The target is the DNA sulfur modification protein DndE from Halomonas.

Target sequence: MLTDRKFSLTKKTEDRLKRAKQASGQSINQLANENFFLSLEKNFKVRLENLERPTMGTIKLDKSTWLGECQVVVEVALKNLYPSASPDEAAILWALHVESGI

Starting nanobody, numbered sequentially along its chain: QVQLQESGGGLVQAGGSLRLSCAASERNVRFLIAGWFRQAPGREREFLAQIDGRDGSTYYAESVKDRTTISRDNAKNTVYLEMNNLNADDTGIYFCAAVLLPLSPGGSANLYWGQGTQVTVSS

This is the structural model for those sequences.
Amino acid sequence: MLTDRKFSLTKKTEDRLKRAKQASGQSINQLANENFFLSLEKNFKVRLENLERPTMGTIKLDKSTWLGECQVVVEVALKNLYPSASPDEAAILWALHVESGI
Amino acid sequence: QVQLQESGGGLVQAGGSLRLSCAASERNVRFLIAGWFRQAPGREREFLAQIDGRDGSTYYAESVKDRTTISRDNAKNTVYLEMNNLNADDTGIYFCAAVLLPLSPGGSANLYWGQGTQVTVSS
């Protein structure tokens, strides 16, 4: 349900996670997955009718590269939270969820 | 080290039911998401069901939703799968997967997979 096109984190998140990667040695996609899951712990949710596109980062990867083994779990979580979101809206929502976890 | 342990597999008669459990080995973690998957011989791993560990909301694969229930018991750190009206196509290895959050400060949420439990449906 996420787009098949490449997509990005928000710029704020990308800048933050580049620094965290240097400190921890974890890859940016690993850090993104961890923060997505923390967004669920926080009960973060966006009202889809109020969705605004943030400033996006420059790293563009496809969903299989971002998510790896987490792909099905993350896509199901997004479908459950946002059943009417388009694939492109889901990519923005994913980025906002990751941002909420940092 | 946290591990997931599936139980409840084995030989089941066609038309029967299965009830699988998946437990985290440590009590100092919380399930954020848990799900069940299966893999039949020669096929790719198939999603079956997922549950949100906090609010209990569920999502089911369309192919099994009419006969499948996922549930959880947070006090026991355990997630369950029930599936009724089994047939030969349900034979395979059943895996649980869960996103676990350590309760200790500074812990990171990560995805873990169980080792799998074999379910065989006989005619």

Every structure here, and every gain, loss or tie in binding, is a computed estimate rather than a measurement.

With R54→S in CDR2, the binder is predicted to bind the target far less readily. R54 lies against the target's E41, forming a salt bridge with its side chain and a hydrogen bond with its backbone. Serine has neither the reach nor the charge to replace it, and the mutant cannot be placed reliably on the target. The starting sequence remains the working design.

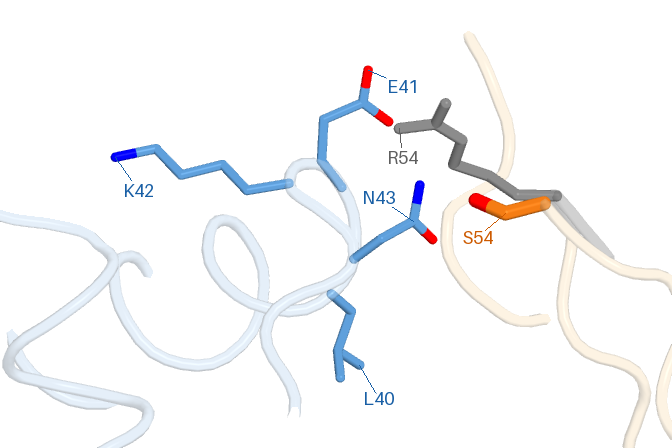
R54→S is overlaid on the earlier pose near target L40, E41, K42 and N43, with the old side chain gray, the new one orange and target residues blue. In every panel, a dashed line is a polar contact in that particular model; the text counts only contacts that most of the models share.

The CDR2 mutant S57→A is predicted to be about on par with the working design. Alanine gives up serine's hydrogen bond to the target's N80 and only grazes that residue, so the bond seems to contribute little. S57 stays.

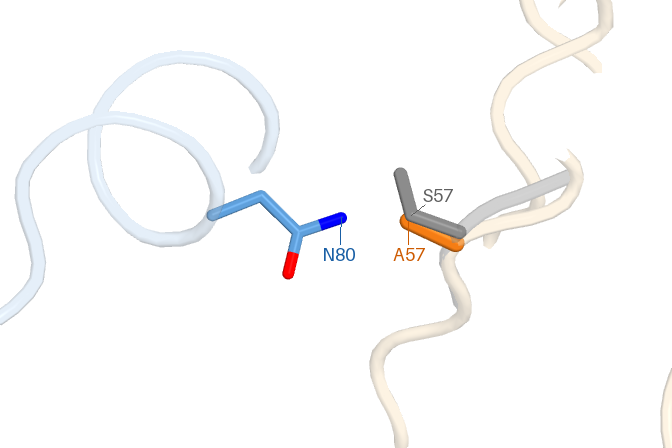
S57→A is shown beside target N80.

Swapped into the working design, Y59→R severely impairs predicted binding. This CDR2 tyrosine rests on the target's V76 and K79. Arginine replaces a flat ring with a flexible, positive chain near a lysine, which may explain why no dependable pose emerges. The edit is dropped.

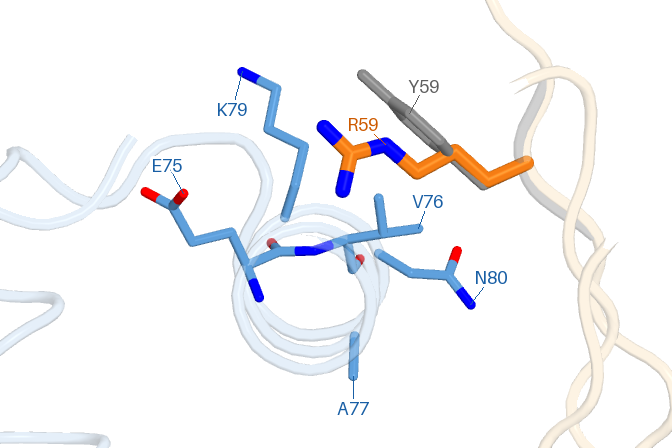
Y59→R is overlaid on the earlier pose near target E75, V76, A77, K79 and N80.

For the N110→R mutant, the modelled interface binds better. This CDR3 asparagine hardly reaches the target's E34, whereas arginine lies along it and forms a salt bridge. The binder's R54 also gains a hydrogen bond to target N43. Pairing a long positive side chain with the glutamate plausibly drives the gain, and R110 joins the working design.

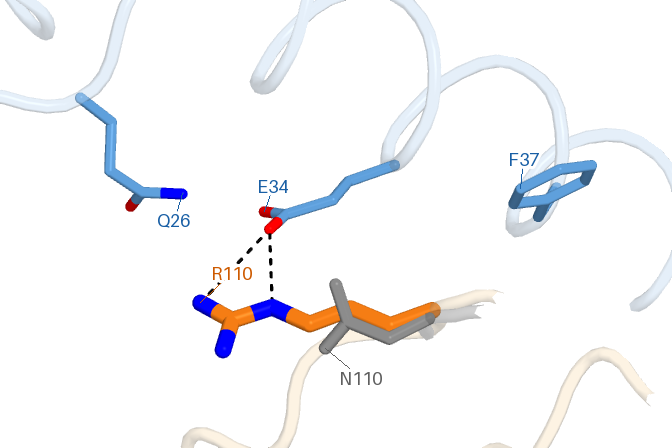
N110→R is shown with target Q26, E34 and F37.

Built into the working design, S57→T/L111→P greatly loosens predicted binding. The binder's S57 hydrogen-bonds to target N80, while L111 in CDR3 sits against target E69 and C70. Threonine keeps a hydroxyl, but proline shortens the side chain and constrains the backbone. With no trustworthy pose, this mutant alone cannot separate the two effects, and neither edit is kept.

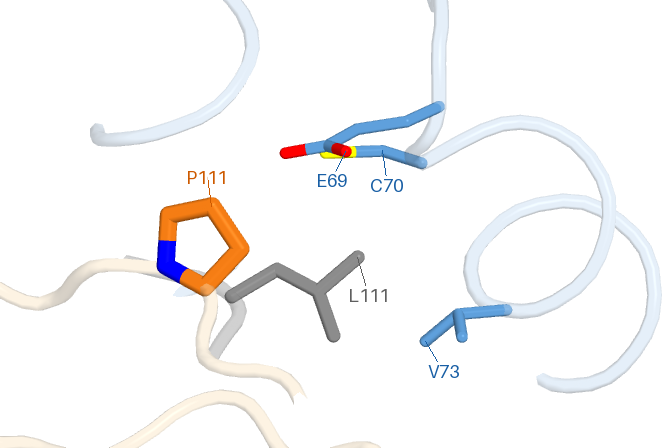
L111→P is overlaid on the earlier pose near target E69, C70 and V73.

Carrying Q50→G/S108→H, the binder is expected to engage the target much less readily. Q50 in CDR2 covers target V73 and V76 and hydrogen-bonds to the V73 backbone, while S108 in CDR3 only brushes target E34. Glycine removes the first side chain altogether, and histidine adds bulk at the second. Either could be why the mutant finds no convincing pose, and both are discarded.

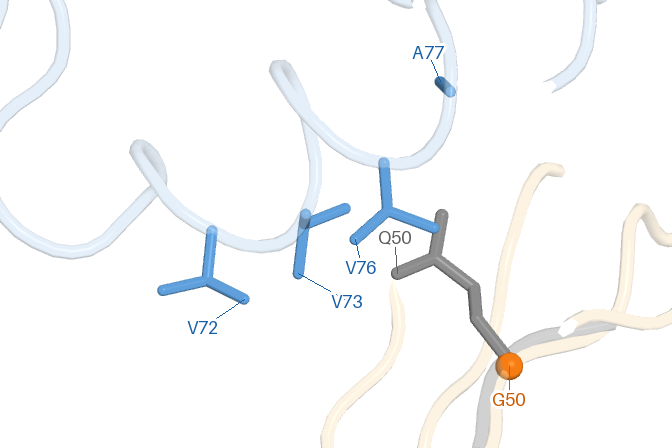
Q50→G is overlaid on the earlier pose near target V72, V73, V76 and A77.

The Q50→L/V99→M mutant is predicted to be looser than the working design, and it docks differently. Leucine contacts target V72, V73 and V76 but cannot make glutamine's hydrogen bond. In CDR3, V99 touches the target's F37, whereas methionine meets A77 and L81 instead. The new hydrophobic contacts apparently do not make up for the old arrangement, so the working design stands.

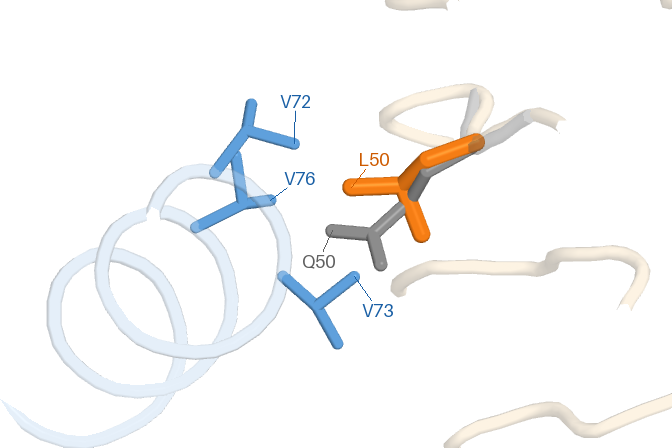
Q50→L is shown with target V72, V73 and V76, with the old binder overlaid on the new pose.

Introduced alone, L111→P sharply impairs predicted binding. Leucine's contacts with target E69 and C70 give way to a model with no credible placement. Proline here is therefore enough to account for the earlier S57→T/L111→P result, perhaps through lost packing, a distorted CDR3 or both. L111 stays.

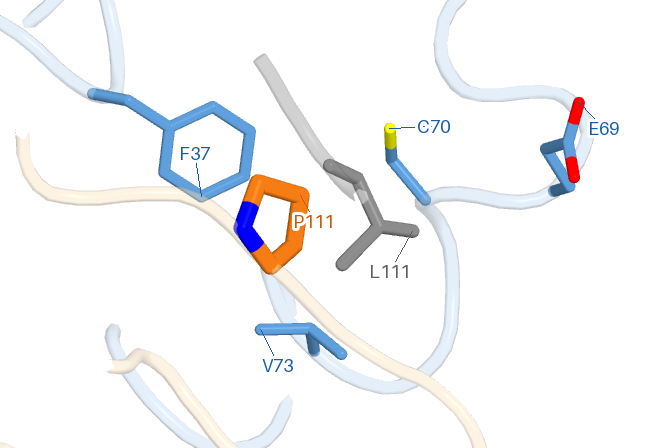
L111→P is shown with target F37, E69, C70 and V73.

For I33→W/L101→F, the interface is predicted to bind better. In CDR1, isoleucine touches target L40 and V73, while the broader tryptophan spans target F37 and V73. In CDR3, position 101 moves from target L38 and E41 to E34.

The pose shifts as well. The binder's L32 picks up target L38, its F47 trades V72 for N80, and its Q50 leaves V73 to hydrogen-bond with N80. A large ring plausibly suits the hydrophobic patch around target F37, but neither edit can take sole credit. Both enter the working design.

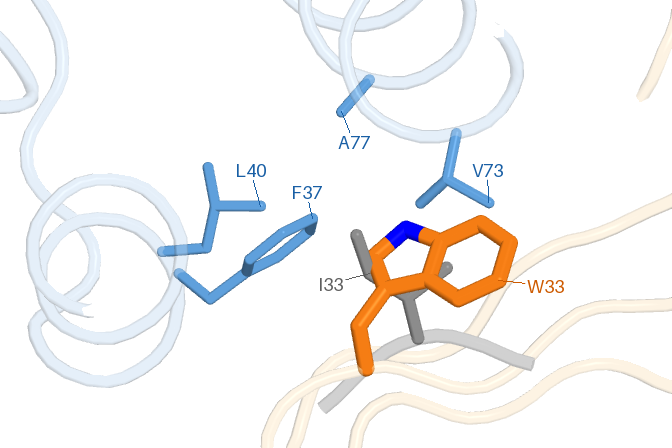
I33→W is shown with target F37, L40, V73 and A77.

The R30→W/Y59→K pair greatly weakens predicted binding. R30 in CDR1 forms a salt bridge with target E41, which tryptophan cannot do. Y59, now resting on target N80, again loses its ring to a positive chain. The mutant has no reliable pose and either edit could be responsible, so both are set aside.

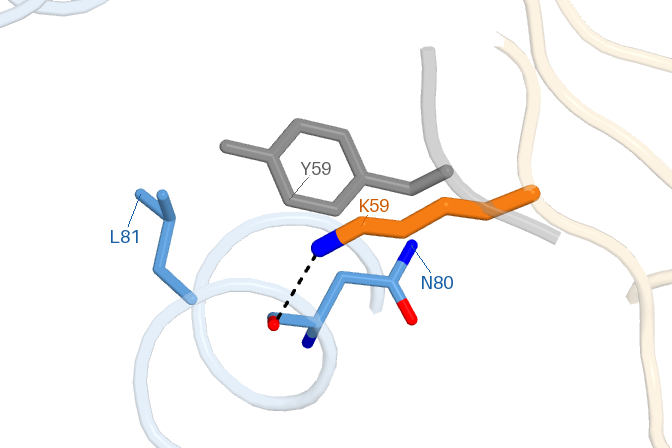
Y59→K is shown with target N80 and L81.

With D52→L/F101→N, the binder is predicted to bind less readily. In CDR2, leucine only skims target L40, as aspartate did, and also brushes N43. Asparagine at 101 loses phenylalanine's contact with target E34 and scarcely reaches L38. The binder's W33 slips from target F37 to L40, and A109 loses its packing against E34. Contact thus seems to be lost with little in return, and the pair is dropped.

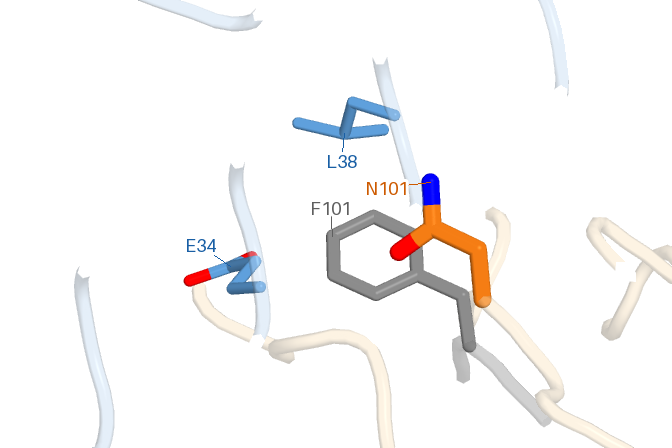
F101→N is shown with target E34 and L38.

The R30→F/D52→V/R54→L mutant is expected to be far looser than the working design. Valine gains contact with target L40, and phenylalanine still lies against E41, but R30's salt bridge is gone. Leucine at 54 touches E41 only lightly, as arginine does in this pose, and the binder's A109 loses its backbone hydrogen bond to target E34. Removing both arginines near E41 is a plausible cause, though the edits are not separated. None is kept.

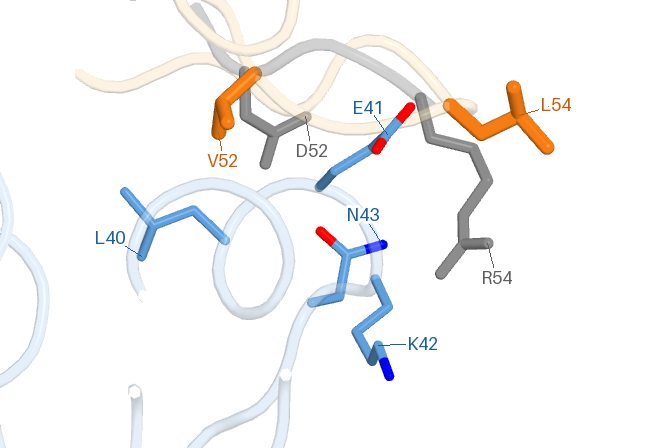
R54→L and D52→V are shown with target L40, E41, K42 and N43.

Swapped into the working design, L32→V/V99→I impairs predicted binding. L32 in CDR1 spans target F37, L38 and E41, while the shorter valine meets L40 and E41. Isoleucine at 99 keeps valine's contact with target F37. The binder's W113 gains target V72 and V73, but W33 loses target F37, and both F101's packing and A109's hydrogen bond at E34 disappear. The losses appear to outweigh the gains, and the working design is unchanged.

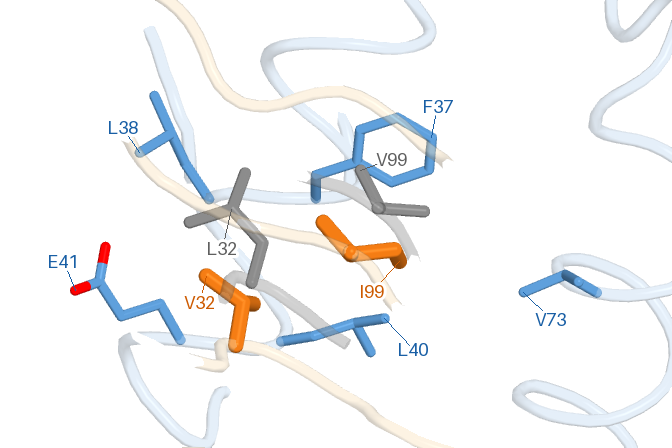
L32→V and V99→I are shown with target F37, L38, L40, E41 and V73.

For L32→I, the modelled interface binds worse. Isoleucine keeps target F37 and E41 but misses L38. Although the binder's W113 gains target V72, W33 again loses target F37, F101 loses E34, and F47 loses N80. Isoleucine and valine both branch next to the backbone, which suggests that leucine's shape helps seat the neighboring residues. L32 is retained.

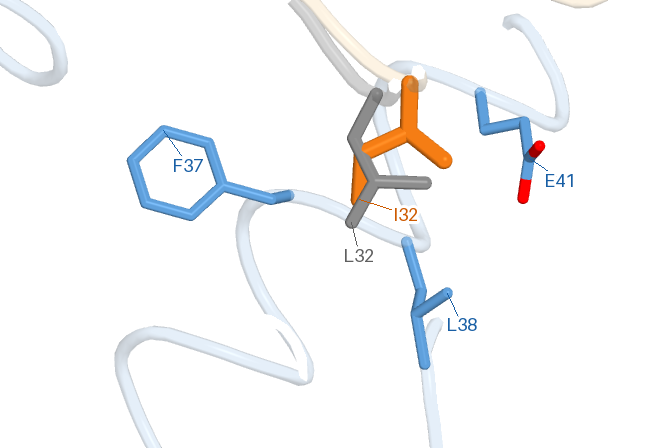
L32→I is shown with target F37, L38 and E41.

Engineered into the working design, D52→I/S57→T/F101→R tightens predicted binding. Isoleucine settles against target L40, which aspartate hardly touched. Threonine, like serine, only grazes target N43. Arginine at 101 turns a packing contact with target E34 into a salt bridge. The edits at 52 and 101 each match the chemistry of their partner, although their shares of the gain are unknown. All three are carried forward.

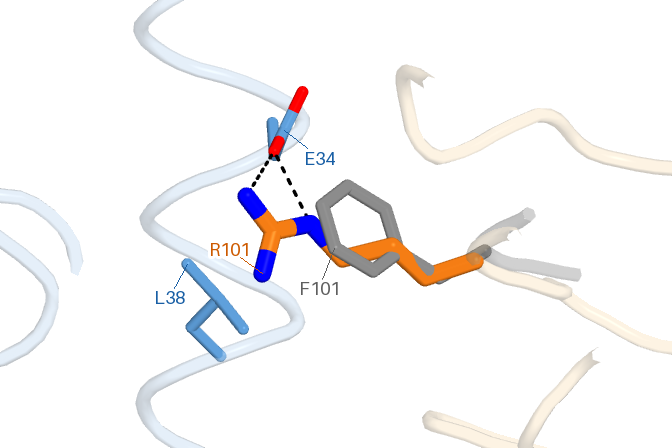
F101→R is shown with target E34 and L38.

With R101→E/S108→T/A109→Y in CDR3, the binder is predicted to bind far less readily. Glutamate loses arginine's salt bridge to target E34 and holds no stable contact, as might be expected of like charges. Threonine loses serine's hydrogen bond to target Q26. Tyrosine still lies against E34 but lacks alanine's backbone hydrogen bond to it. The binder's R110 gains a salt bridge to target E69, while R30 loses packing with E41 and L32 with L38. The damage cannot be assigned to one edit, and all are discarded.

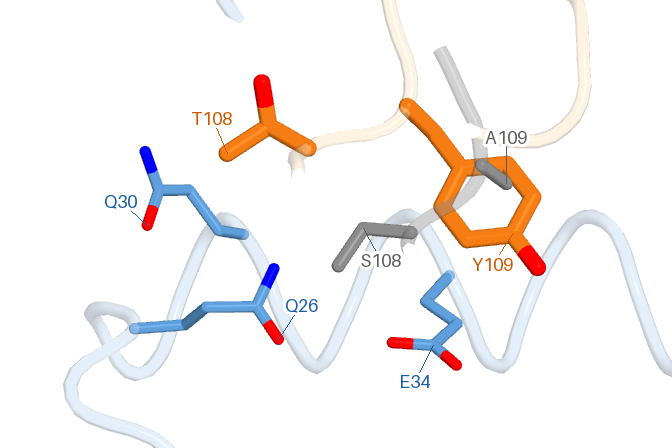
A109→Y and S108→T are shown with target Q26, Q30 and E34.

The best design overall carries I33→W/D52→I/S57→T/L101→R/N110→R. It has a confidently modelled interface and is predicted to bind far better than the starting nanobody.

Final sequence: QVQLQESGGGLVQAGGSLRLSCAASERNVRFLWAGWFRQAPGREREFLAQIIGRDGTTYYAESVKDRTTISRDNAKNTVYLEMNNLNADDTGIYFCAAVLRPLSPGGSARLYWGQGTQVTVSS

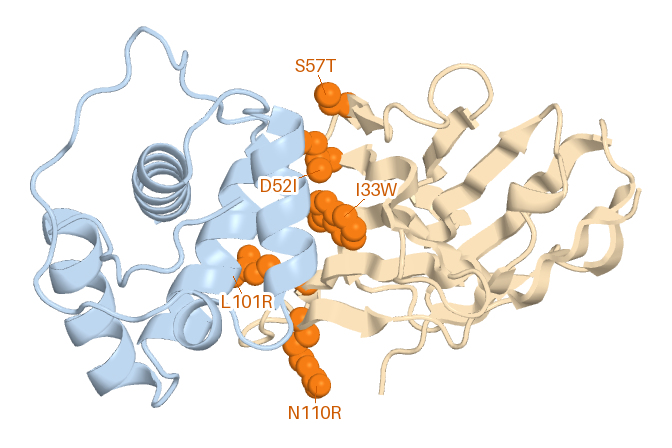
The final complex has the target in pale blue and the binder in pale orange, with side chains that differ from the start as orange spheres.

Against this target, the predictions favor a binder that covers a hydrophobic helical surface and meets the nearby glutamates with positive charge. The binder's R30 and R54 pair with target E41, and R101 pairs with E34, which also takes a backbone hydrogen bond from A109. Arginine at 110 helps when introduced, though it is not among the final contacts.

For the hydrophobic surface, the favored set is leucine at 32, tryptophan at 33 and valine at 99 around target F37, isoleucine at 52 on L40, and leucine at 111 on C70 and V73. The binder's framework residues F37, F47 and W113 cover target V76 and V72, and its Y59 rests on N80 and L81. Hydrogen bonds from the binder's Q50 to target N80, D55 to N43 and S108 to Q26 complete the interface, while position 57 tolerates small side chains.

The predictions weigh most directly against serine at 54, arginine at 59, proline at 111 and isoleucine at 32. Less certainly, since these edits come only in combination, they also discourage replacing R30 or Q50, enlarging 99, 108 or 109, valine at 32, lysine at 59, and asparagine or glutamate at 101.